Student: The target is a VRR-NUC domain-containing protein, or possibly one domain of it: MTKSESDIQSLILIYVTSLPESFAFRMNTGVSNNDGRFTRYGIPGQPDIFMIYRGRFIGVEVKTKTGRQSEKQKQWQRNCERAGGIYILARSVDDVRDRLMSEGLL

The starting binder is an antibody Fv, with heavy and light chains each numbered sequentially: VH: EVQLVQSGAEVKKPGASVKVSCEASGYTFTDYVMNWVRQATGQGPEWMGWMDPDSGLSGYAQKFQGRVTLTGDTSISTAYMELSSLRSEDTAVYYCARLRYYDSDGIVFFFDLWGRGTLVTVSS VL: DIVMTQSPSILSASVGDRVTITCRASQTINNDLAWYQQKPAEAPKLLIYKASTLHSGVPSRFSGSGSGTEFTLTISSLQPDDFGIYYCQQYNQQPWNFGQGTKVEIK

This is the structural model for those sequences.
Amino acid sequence: MTKSESDIQSLILIYVTSLPESFAFRMNTGVSNNDGRFTRYGIPGQPDIFMIYRGRFIGVEVKTKTGRQSEKQKQWQRNCERAGGIYILARSVDDVRDRLMSEGLL
Amino acid sequence: EVQLVQSGAEVKKPGASVKVSCEASGYTFTDYVMNWVRQATGQGPEWMGWMDPDSGLSGYAQKFQGRVTLTGDTSISTAYMELSSLRSEDTAVYYCARLRYYDSDGIVFFFDLWGRGTLVTVSS
Amino acid sequence: DIVMTQSPSILSASVGDRVTITCRASQTINNDLAWYQQKPAEAPKLLIYKASTLHSGVPSRFSGSGSGTEFTLTISSLQPDDFGIYYCQQYNQQPWNFGQGTKVEIK
Repeated sequence: MTKSESDIQSLILIYVTSLPESFAFRMNTGVSNNDGRFTRYGIPGQPDIFMIYRGRFIGVEVKTKTGRQSEKQKQWQRNCERAGGIYILARSVDDVRDRLMSEGLL
Repeated sequence: EVQLVQSGAEVKKPGASVKVSCEASGYTFTDYVMNWVRQATGQGPEWMGWMDPDSGLSGYAQKFQGRVTLTGDTSISTAYMELSSLRSEDTAVYYCARLRYYDSDGIVFFFDLWGRGTLVTVSS
Repeated sequence: DIVMTQSPSILSASVGDRVTITCRASQTINNDLAWYQQKPAEAPKLLIYKASTLHSGVPSRFSGSGSGTEFTLTISSLQPDDFGIYYCQQYNQQPWNFGQGTKVEIK
């Protein structure tokens, strides 16, 4: 069965928030309305999930099988990696687990 | 008919292990994450952990880490909860529960289908 | 861990009464809250999720409200089938724990 991007994001969130001593949460950009005042939040291109795990910042961008990064997402990835962060383009929970293993974090 | 059918009641001595089964029918077992929740008499439910039959991954509440193992067998659409080093305070009804992890408006994590429960009694 | 505290512990009411049950979280859970009903010797049954969304097949006399740390479940006109124990559950952060319950019993 083909999972939607939201389905994959949910499964990844379940996994990363269950890891011992992880601090993971979902992040979205958007606009809020507080008594008629609109506030933009988030940074364009930011990944779907932010995680701090064993002292490392990890951004997880979730895509379906055929999904592609936008140019803003690619730029965000470059900025993250230049600063020493880990950026994961994930199409499954296994992609996240495999990357954490290759980084020596599991 | 969509249902979760659990194994029968168990009586165990302290220090033993118990393994409870939960067979899914009427839906695709690998499309959902299975969870286990226990409830001692007169108390609220207590979440124990999750198991994703599609990926084979599991996660546990810290309270149960090291004593609980959650597994599945996709060939017979059955989830298992094994709890070791049993104590009298482990006496409870153990439920399997299907996790709903999406909704049209976003991400959710609640239990929309429950087994009828398996009483595990731990006494010397 | 997020602690979920319900009040009252026991609520005595008559058929037709409006009843309100309160659930408080020890930290913000936004609207990541579900309500369950449990009758004797049965598993919990989902009533409400996302604090205020009625689950399919649940009577419209049930409603939920709140966000952040304070939540309520309201039954607008209590029916004989509504006596039982009600639990809130947060799903903002693992462990996805439950409140201690509120028993709604016949006056």

How does it sit?

Tutor: All structures and outcomes here are computed, and none has experimental confirmation. The antibody lies mainly along a helix near the target's N-terminus. Heavy Trp50, heavy Phe109 and light Trp96 gather around the target's Ile14, while light Gln94 hydrogen-bonds to that residue's backbone and to Thr17. Heavy Tyr101, Tyr102 and Ile107 cover the helix's earlier turns. Heavy Leu57 rests on the target's Tyr15 and Val93, and heavy Asp54 forms a salt bridge with its Lys3.

Student: Call the best design so far the parent. Is isoleucine in place of heavy Leu57 a gain or a loss for binding?

Tutor: A large predicted loss. The leucine lies against the target's Tyr15 and Val93, whereas the mutant has no reliable pose. Both side chains are hydrophobic and equal in size, and the contacts don't explain the drop.

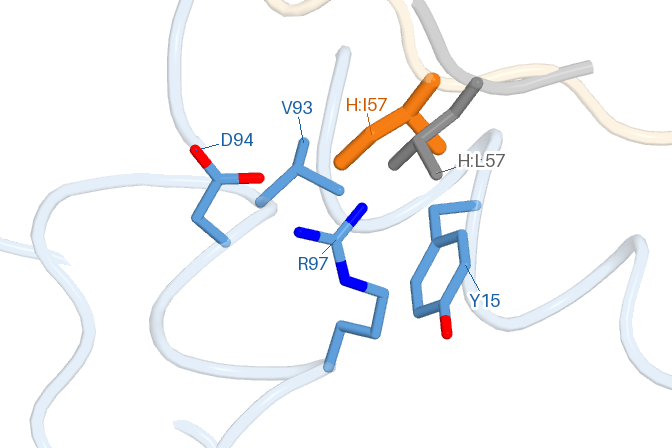
Isoleucine in place of heavy Leu57 near the target's Tyr15, Val93, Asp94 and Arg97, with the old side chain gray, the new one orange and target residues blue. These views use one predicted model apiece and draw its polar contacts as dashes; the description keeps to bonds found in a majority of the models.

Student: Suppose I skip a heavy-chain mutant with phenylalanine in place of Trp50, Leu99 and Tyr102, plus leucine in place of Phe109. Would I miss a better binder?

Tutor: No, predicted binding declines steeply, and the complex can't be modelled with confidence. In the parent, heavy Trp50, Leu99 and Phe109 all reach the target's Ile14, though Leu99 only just, and heavy Tyr102 meets its Asp7. Shrinking two aromatics around Ile14 may loosen the fit, but no single change can be blamed.

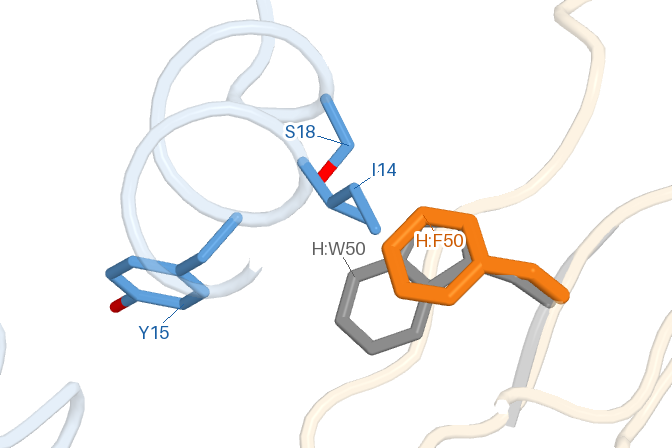
Phenylalanine in place of heavy Trp50, laid onto the parent's pose, with the target's Ile14, Tyr15 and Ser18.

Student: Does aspartate in place of heavy Leu57 raise, lower or preserve binding?

Tutor: It lowers predicted binding greatly. The aspartate forms a salt bridge with the target's Arg97, but sits near the like-charged Asp94 and gives up leucine's packing on Tyr15 and Val93. Repulsion and lost hydrophobic contact probably outweigh the new ion pair.

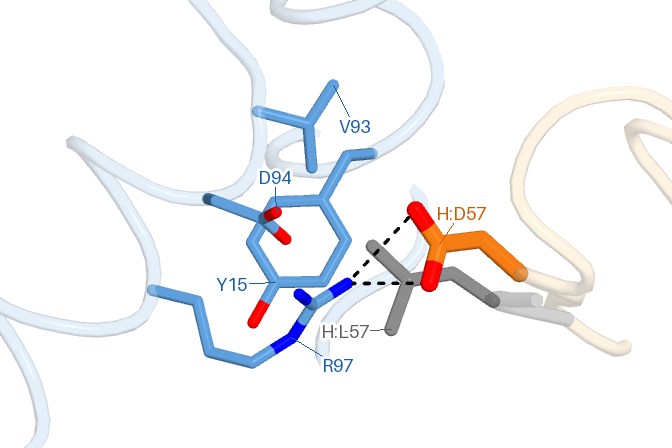
Aspartate in place of heavy Leu57, with the target's Tyr15, Val93, Asp94 and Arg97.

Student: Would leucine in place of heavy Gly59 strengthen the grip?

Tutor: No, the modelled grip is far weaker. The glycine just grazes the target's Ser18, and with leucine no dependable pose emerges. There may be no room for a bulky side chain here.

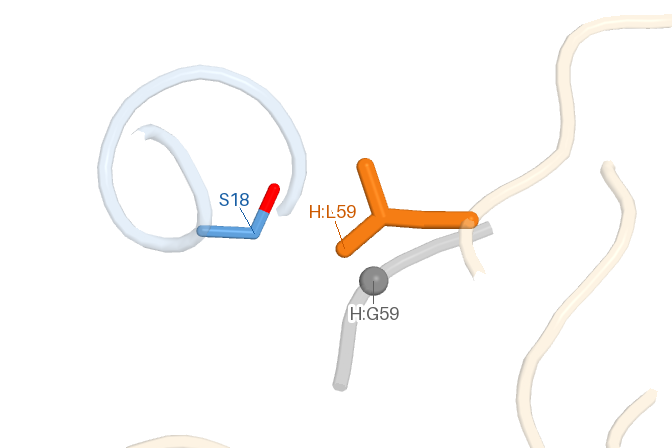
Leucine in place of heavy Gly59, beside the target's Ser18.

Student: Claim: tryptophan in place of heavy Tyr101 makes a better binder than the parent. Agree or disagree?

Tutor: Disagree; it is predicted to bind far worse. The tyrosine lies across the target's Asp7, Ser10 and Leu11, with a backbone hydrogen bond to Ser10. The mutant's placement is uncertain. Tryptophan is also aromatic, but its larger ring system may not fit the space tyrosine fills.

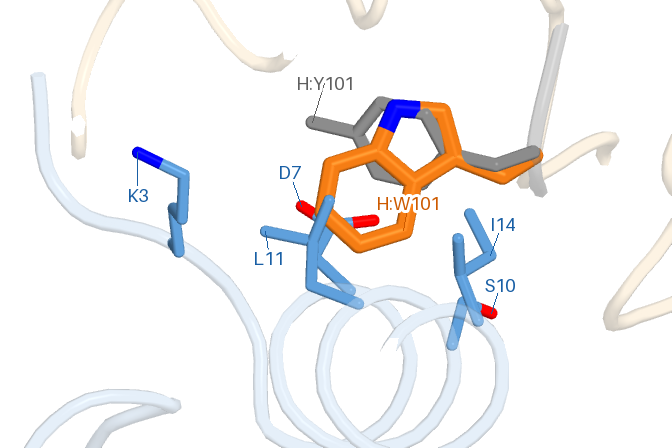
Tryptophan in place of heavy Tyr101, laid onto the parent's pose, near the target's Asp7, Ser10 and Leu11.

Student: Take phenylalanine in place of both heavy Asp54 and light Gln94, aspartate in place of heavy Leu57, and glutamine in place of heavy Phe109. Gain or loss?

Tutor: Seemingly a large loss, with no trustworthy pose in the prediction. Phenylalanine can supply neither the salt bridge to the target's Lys3 nor the hydrogen bonds to its Ile14 and Thr17, and two hydrophobic contacts turn polar. The aspartate already fares badly alone, so the other changes can't be judged individually.

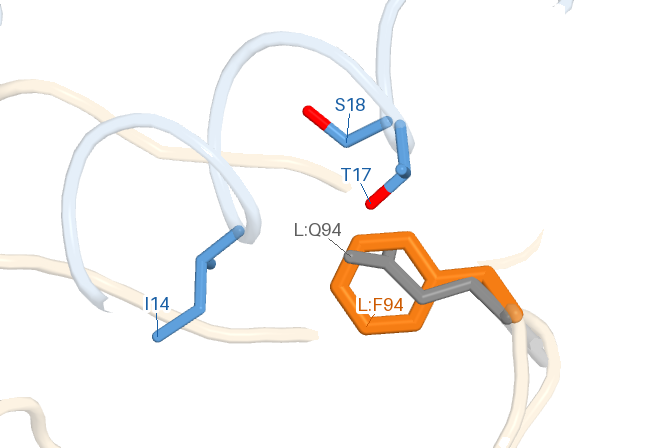
Phenylalanine in place of light Gln94, laid onto the parent's pose, with the target's Ile14, Thr17 and Ser18.

Student: I'm tempted to pass over tyrosine in place of heavy Leu99. Would I miss an improvement?

Tutor: No, expected binding falls sharply. Leucine only brushes the target's Ile14, and the tyrosine mutant finds no convincing pose. A light contact needn't mean spare room, and a ring might crowd the aromatics already there.

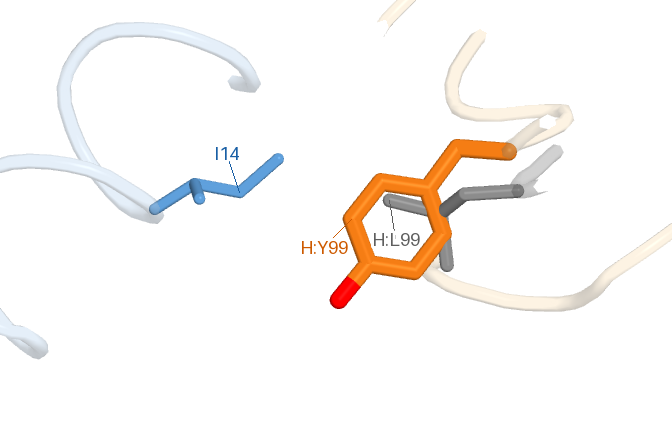
Tyrosine in place of heavy Leu99, beside the target's Ile14.

Student: Does leucine in place of heavy Ile107 raise, lower or preserve binding?

Tutor: It lowers it, by the prediction. Isoleucine lies against the target's Gln9, Ser10 and Arg26. Leucine keeps Ser10 and reaches Leu13 but leaves the other two, and heavy Phe109 loses touch with Ser10. Moving the side chain's branch point seems to disturb the local fit.

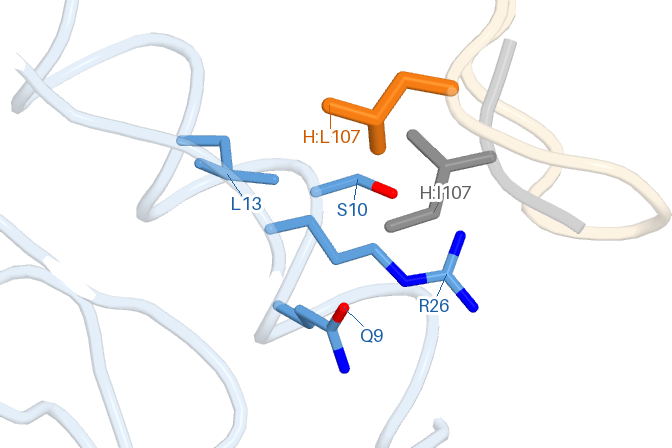
Leucine in place of heavy Ile107, with the target's Gln9, Ser10, Leu13 and Arg26.

Student: Would asparagine in place of heavy Ser55 tighten the hold?

Tutor: Yes, predicted binding strengthens, and this mutant becomes the parent. Serine makes no lasting contact, while asparagine just reaches the target's Val93 and Asp94, and heavy Leu57 now leans on the target's Arg97. The longer, neutral polar side chain may help this loop settle against that second helix.

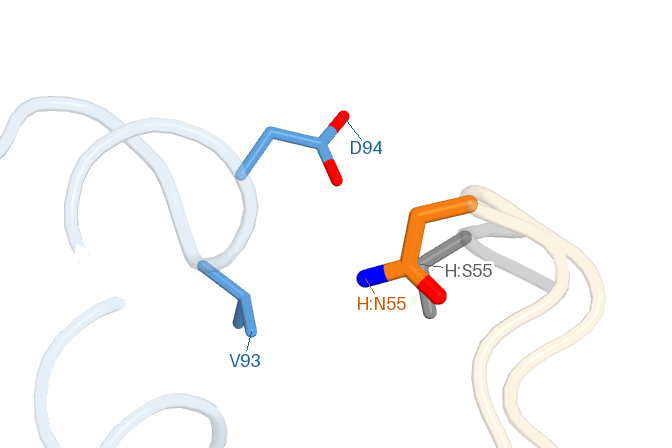
Asparagine in place of heavy Ser55, with the target's Val93 and Asp94.

Student: Claim: on this new parent, leucine in place of heavy Ile107 improves binding. Agree?

Tutor: Disagree; it is again predicted to bind worse. Leucine retains the target's Ser10, Leu13 and Arg26 but loses Gln9. Heavy Tyr101 gains contact with the target's Ile14, yet heavy Phe109 once more comes off Ser10. Two losses suggest that shape matters here as well as hydrophobicity.

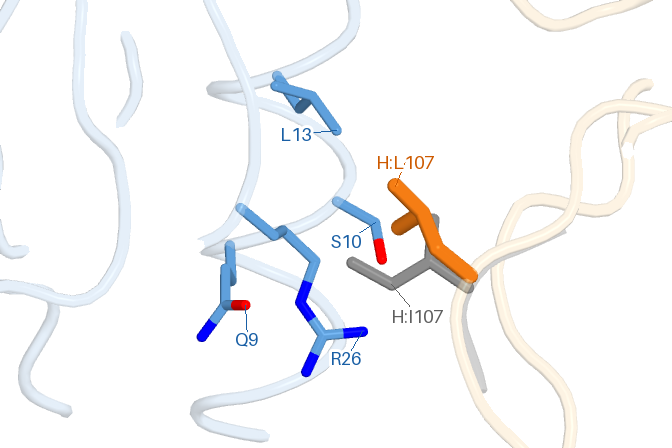
Leucine in place of heavy Ile107 in the Asn55 parent, with the target's Gln9, Ser10, Leu13 and Arg26.

Student: Is threonine in place of light Trp96 a gain or a loss?

Tutor: A large computed loss, leaving the binder's position unresolved. Tryptophan presses against the target's Ile14, and a small polar threonine probably can't cover that hydrophobic side chain.

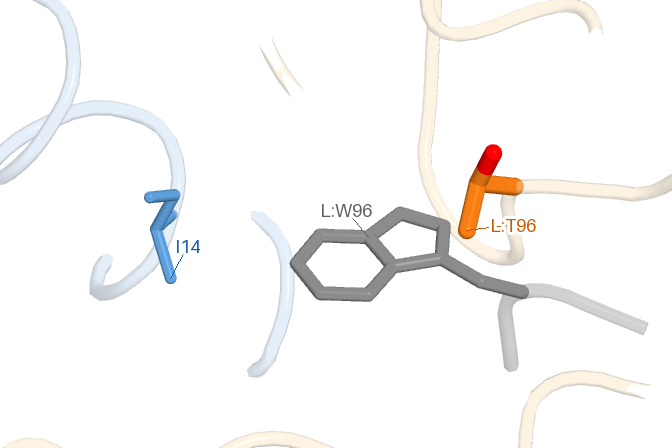
Threonine in place of light Trp96, beside the target's Ile14.

Student: If I set aside leucine in place of heavy Asp52, do I miss a better binder?

Tutor: Yes, it is predicted to bind better, and it becomes the parent. Aspartate scarcely meets the target's Leu11, whereas leucine packs against its Val93. Heavy Asn55 now rests on and hydrogen-bonds to the target's Asp94, although heavy Asp54 loses its salt bridge to Lys3. A nonpolar side chain likely suits this hydrophobic patch better than a charge does.

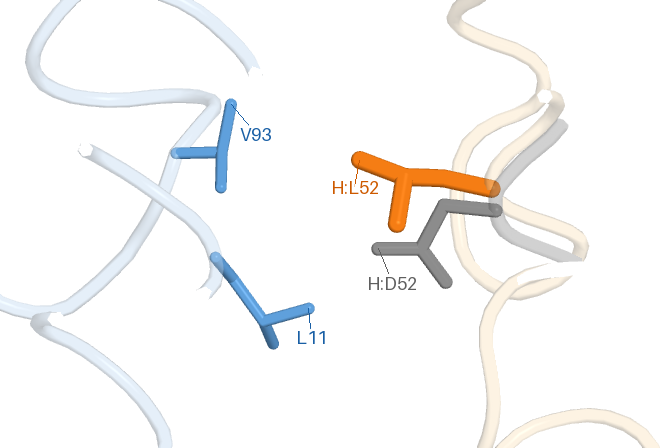
Leucine in place of heavy Asp52, with the target's Leu11 and Val93.

Student: What does aspartate in place of light Asn92 do to binding?

Tutor: It roughly preserves it in the prediction, so the parent stays. Neither side chain keeps steady contact with the target, which presumably leaves the added charge little to act on.

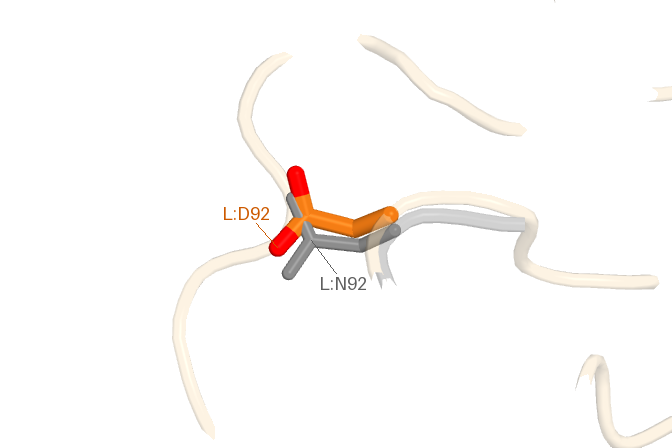
Aspartate in place of light Asn92, with no target residue close enough to be drawn.

Student: In the heavy chain, take tyrosine in place of Leu57, arginine in place of Tyr102, tyrosine in place of Asp103 and serine in place of Phe110. Would that strengthen the grip?

Tutor: Yes, the modelled grip is stronger, and all four changes carry forward. Heavy Leu57 packs only against the target's Tyr15 in the parent; tyrosine adds Val93, Asp94 and Arg97, and hydrogen-bonds to Asp94. Heavy Tyr102 merely skims the target's Asp7, whereas arginine forms a salt bridge with it, lies along Lys3 and hydrogen-bonds to Thr2's backbone. Heavy Tyr103 grazes the target's Ser6, and heavy position 110 makes no steady contact either way.

Elsewhere, heavy Asp54 regains its salt bridge, heavy Asn55 lets go of the target's Asp94, and heavy Tyr101 loses its backbone hydrogen bond. This mutant alone can't show which change earns the gain.

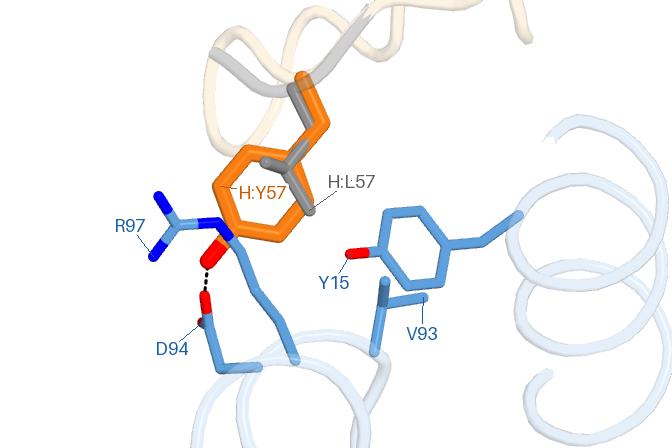
Tyrosine in place of heavy Leu57, with the target's Tyr15, Val93, Asp94 and Arg97.

Student: Claim: the heavy chain does better with arginine in place of Asp31, serine in place of Leu99, asparagine in place of Tyr101 and histidine in place of Tyr103. Agree?

Tutor: Disagree; predicted binding is far worse. Heavy position 31 trades a faint contact with the target's Met1 for a salt bridge with Asp7, but the other three new residues have no steady contact. Some neighbors gain packing, while heavy Tyr57 loses its packing on the target's Asp94. Removing heavy Tyr101's ring from the helix is a plausible cause, though it isn't isolated here.

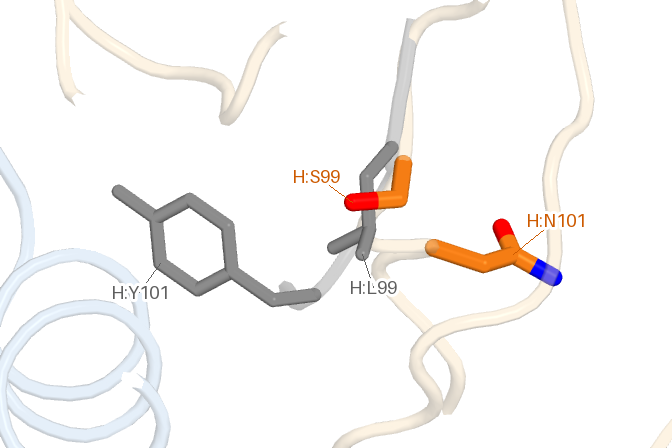
Asparagine in place of heavy Tyr101 and serine in place of heavy Leu99, with the old binder laid onto the new pose and no target residue close enough to be drawn.

Student: And aspartate in place of heavy Tyr101 alone: gain or loss?

Tutor: A large predicted loss. The packing on the target's Asp7, Ser10 and Leu11 gives way to a negative charge beside Asp7, and heavy Asp54's salt bridge goes too. Extra contacts from heavy Leu99, Ile107 and Phe109 don't compensate. With tryptophan also faring badly, the site seems to prefer a ring of tyrosine's size.

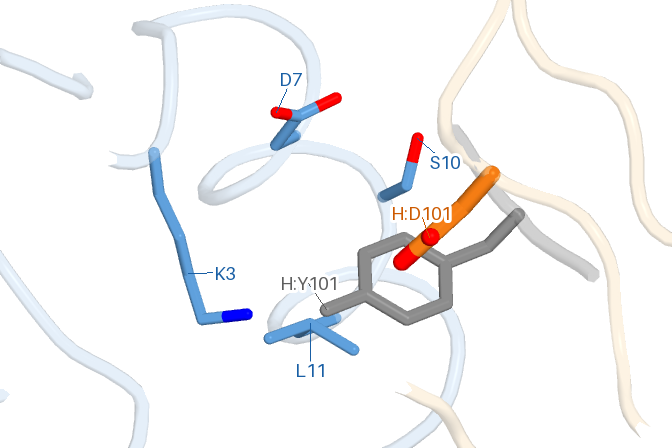
Aspartate in place of heavy Tyr101, with the target's Lys3, Asp7, Ser10 and Leu11.

Student: Would leaving out isoleucine in place of heavy Tyr57 cost me a better binder?

Tutor: No, it is expected to bind about the same, so the parent stays. Isoleucine keeps the packing on the target's Tyr15, Val93, Asp94 and Arg97. Tyrosine's hydrogen bond to Asp94 goes, but heavy Asn55 supplies one. Isoleucine fares badly here in the starting design, so its effect apparently depends on the rest of the binder.

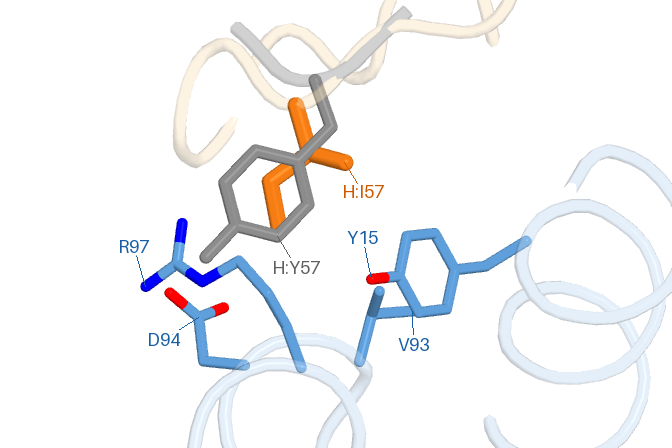
Isoleucine in place of heavy Tyr57, with the target's Tyr15, Val93, Asp94 and Arg97.

Student: Does leucine in place of heavy Tyr57 raise, lower or preserve binding?

Tutor: It preserves predicted binding, near enough, and tyrosine stays. Leucine packs against only the target's Tyr15 and Arg97, while heavy Asn55 again takes over the hydrogen bond to Asp94. Since this reverses one of the four joint changes, their gain probably comes from the other three. Heavy Arg102 is the likeliest source, but is never tested alone.

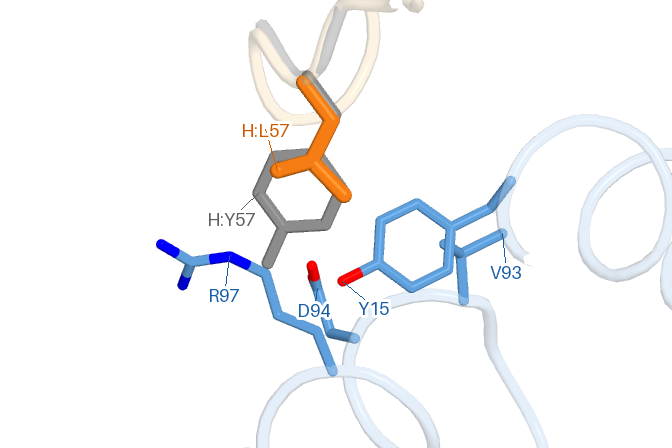
Leucine in place of heavy Tyr57, with the target's Tyr15, Val93, Asp94 and Arg97.

Student: Which design is best overall?

Tutor: The one carrying heavy Leu52, Asn55, Tyr57, Arg102, Tyr103 and Ser110, with the light chain unchanged. It is predicted to bind far better than the start, with a confidently modelled interface: VH: EVQLVQSGAEVKKPGASVKVSCEASGYTFTDYVMNWVRQATGQGPEWMGWMLPDNGYSGYAQKFQGRVTLTGDTSISTAYMELSSLRSEDTAVYYCARLRYRYSDGIVFSFDLWGRGTLVTVSS VL: DIVMTQSPSILSASVGDRVTITCRASQTINNDLAWYQQKPAEAPKLLIYKASTLHSGVPSRFSGSGSGTEFTLTISSLQPDDFGIYYCQQYNQQPWNFGQGTKVEIK

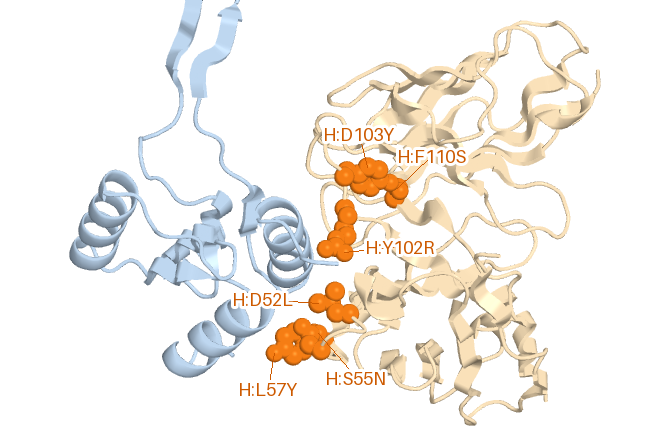
The whole final complex, with the target pale blue, the binder pale orange and the side chains that differ from the start as orange spheres.

Student: So what does this target want from a binder?

Tutor: The predictions favor aromatic cover for its Ile14, from heavy Trp50, heavy Phe109 and light Trp96, with light Gln94 hydrogen-bonding alongside. Further along that helix, they favor tyrosine at heavy 101 and isoleucine at heavy 107. Around the target's Tyr15, Val93 and Asp94, they favor leucine at heavy 52, asparagine at heavy 55 and a hydrophobic side chain at heavy 57, where tyrosine, isoleucine and leucine serve about equally in the final design. That design also pairs heavy Arg102 with the target's Asp7 and heavy Asp54 with its Lys3, though neither pair's worth is isolated.

They disfavor negative charge at heavy 57 or 101, next to the target's aspartates, extra bulk at heavy 59, 99 or 101, and a small polar residue at light 96. A new salt bridge does not appear to repay the loss of good packing.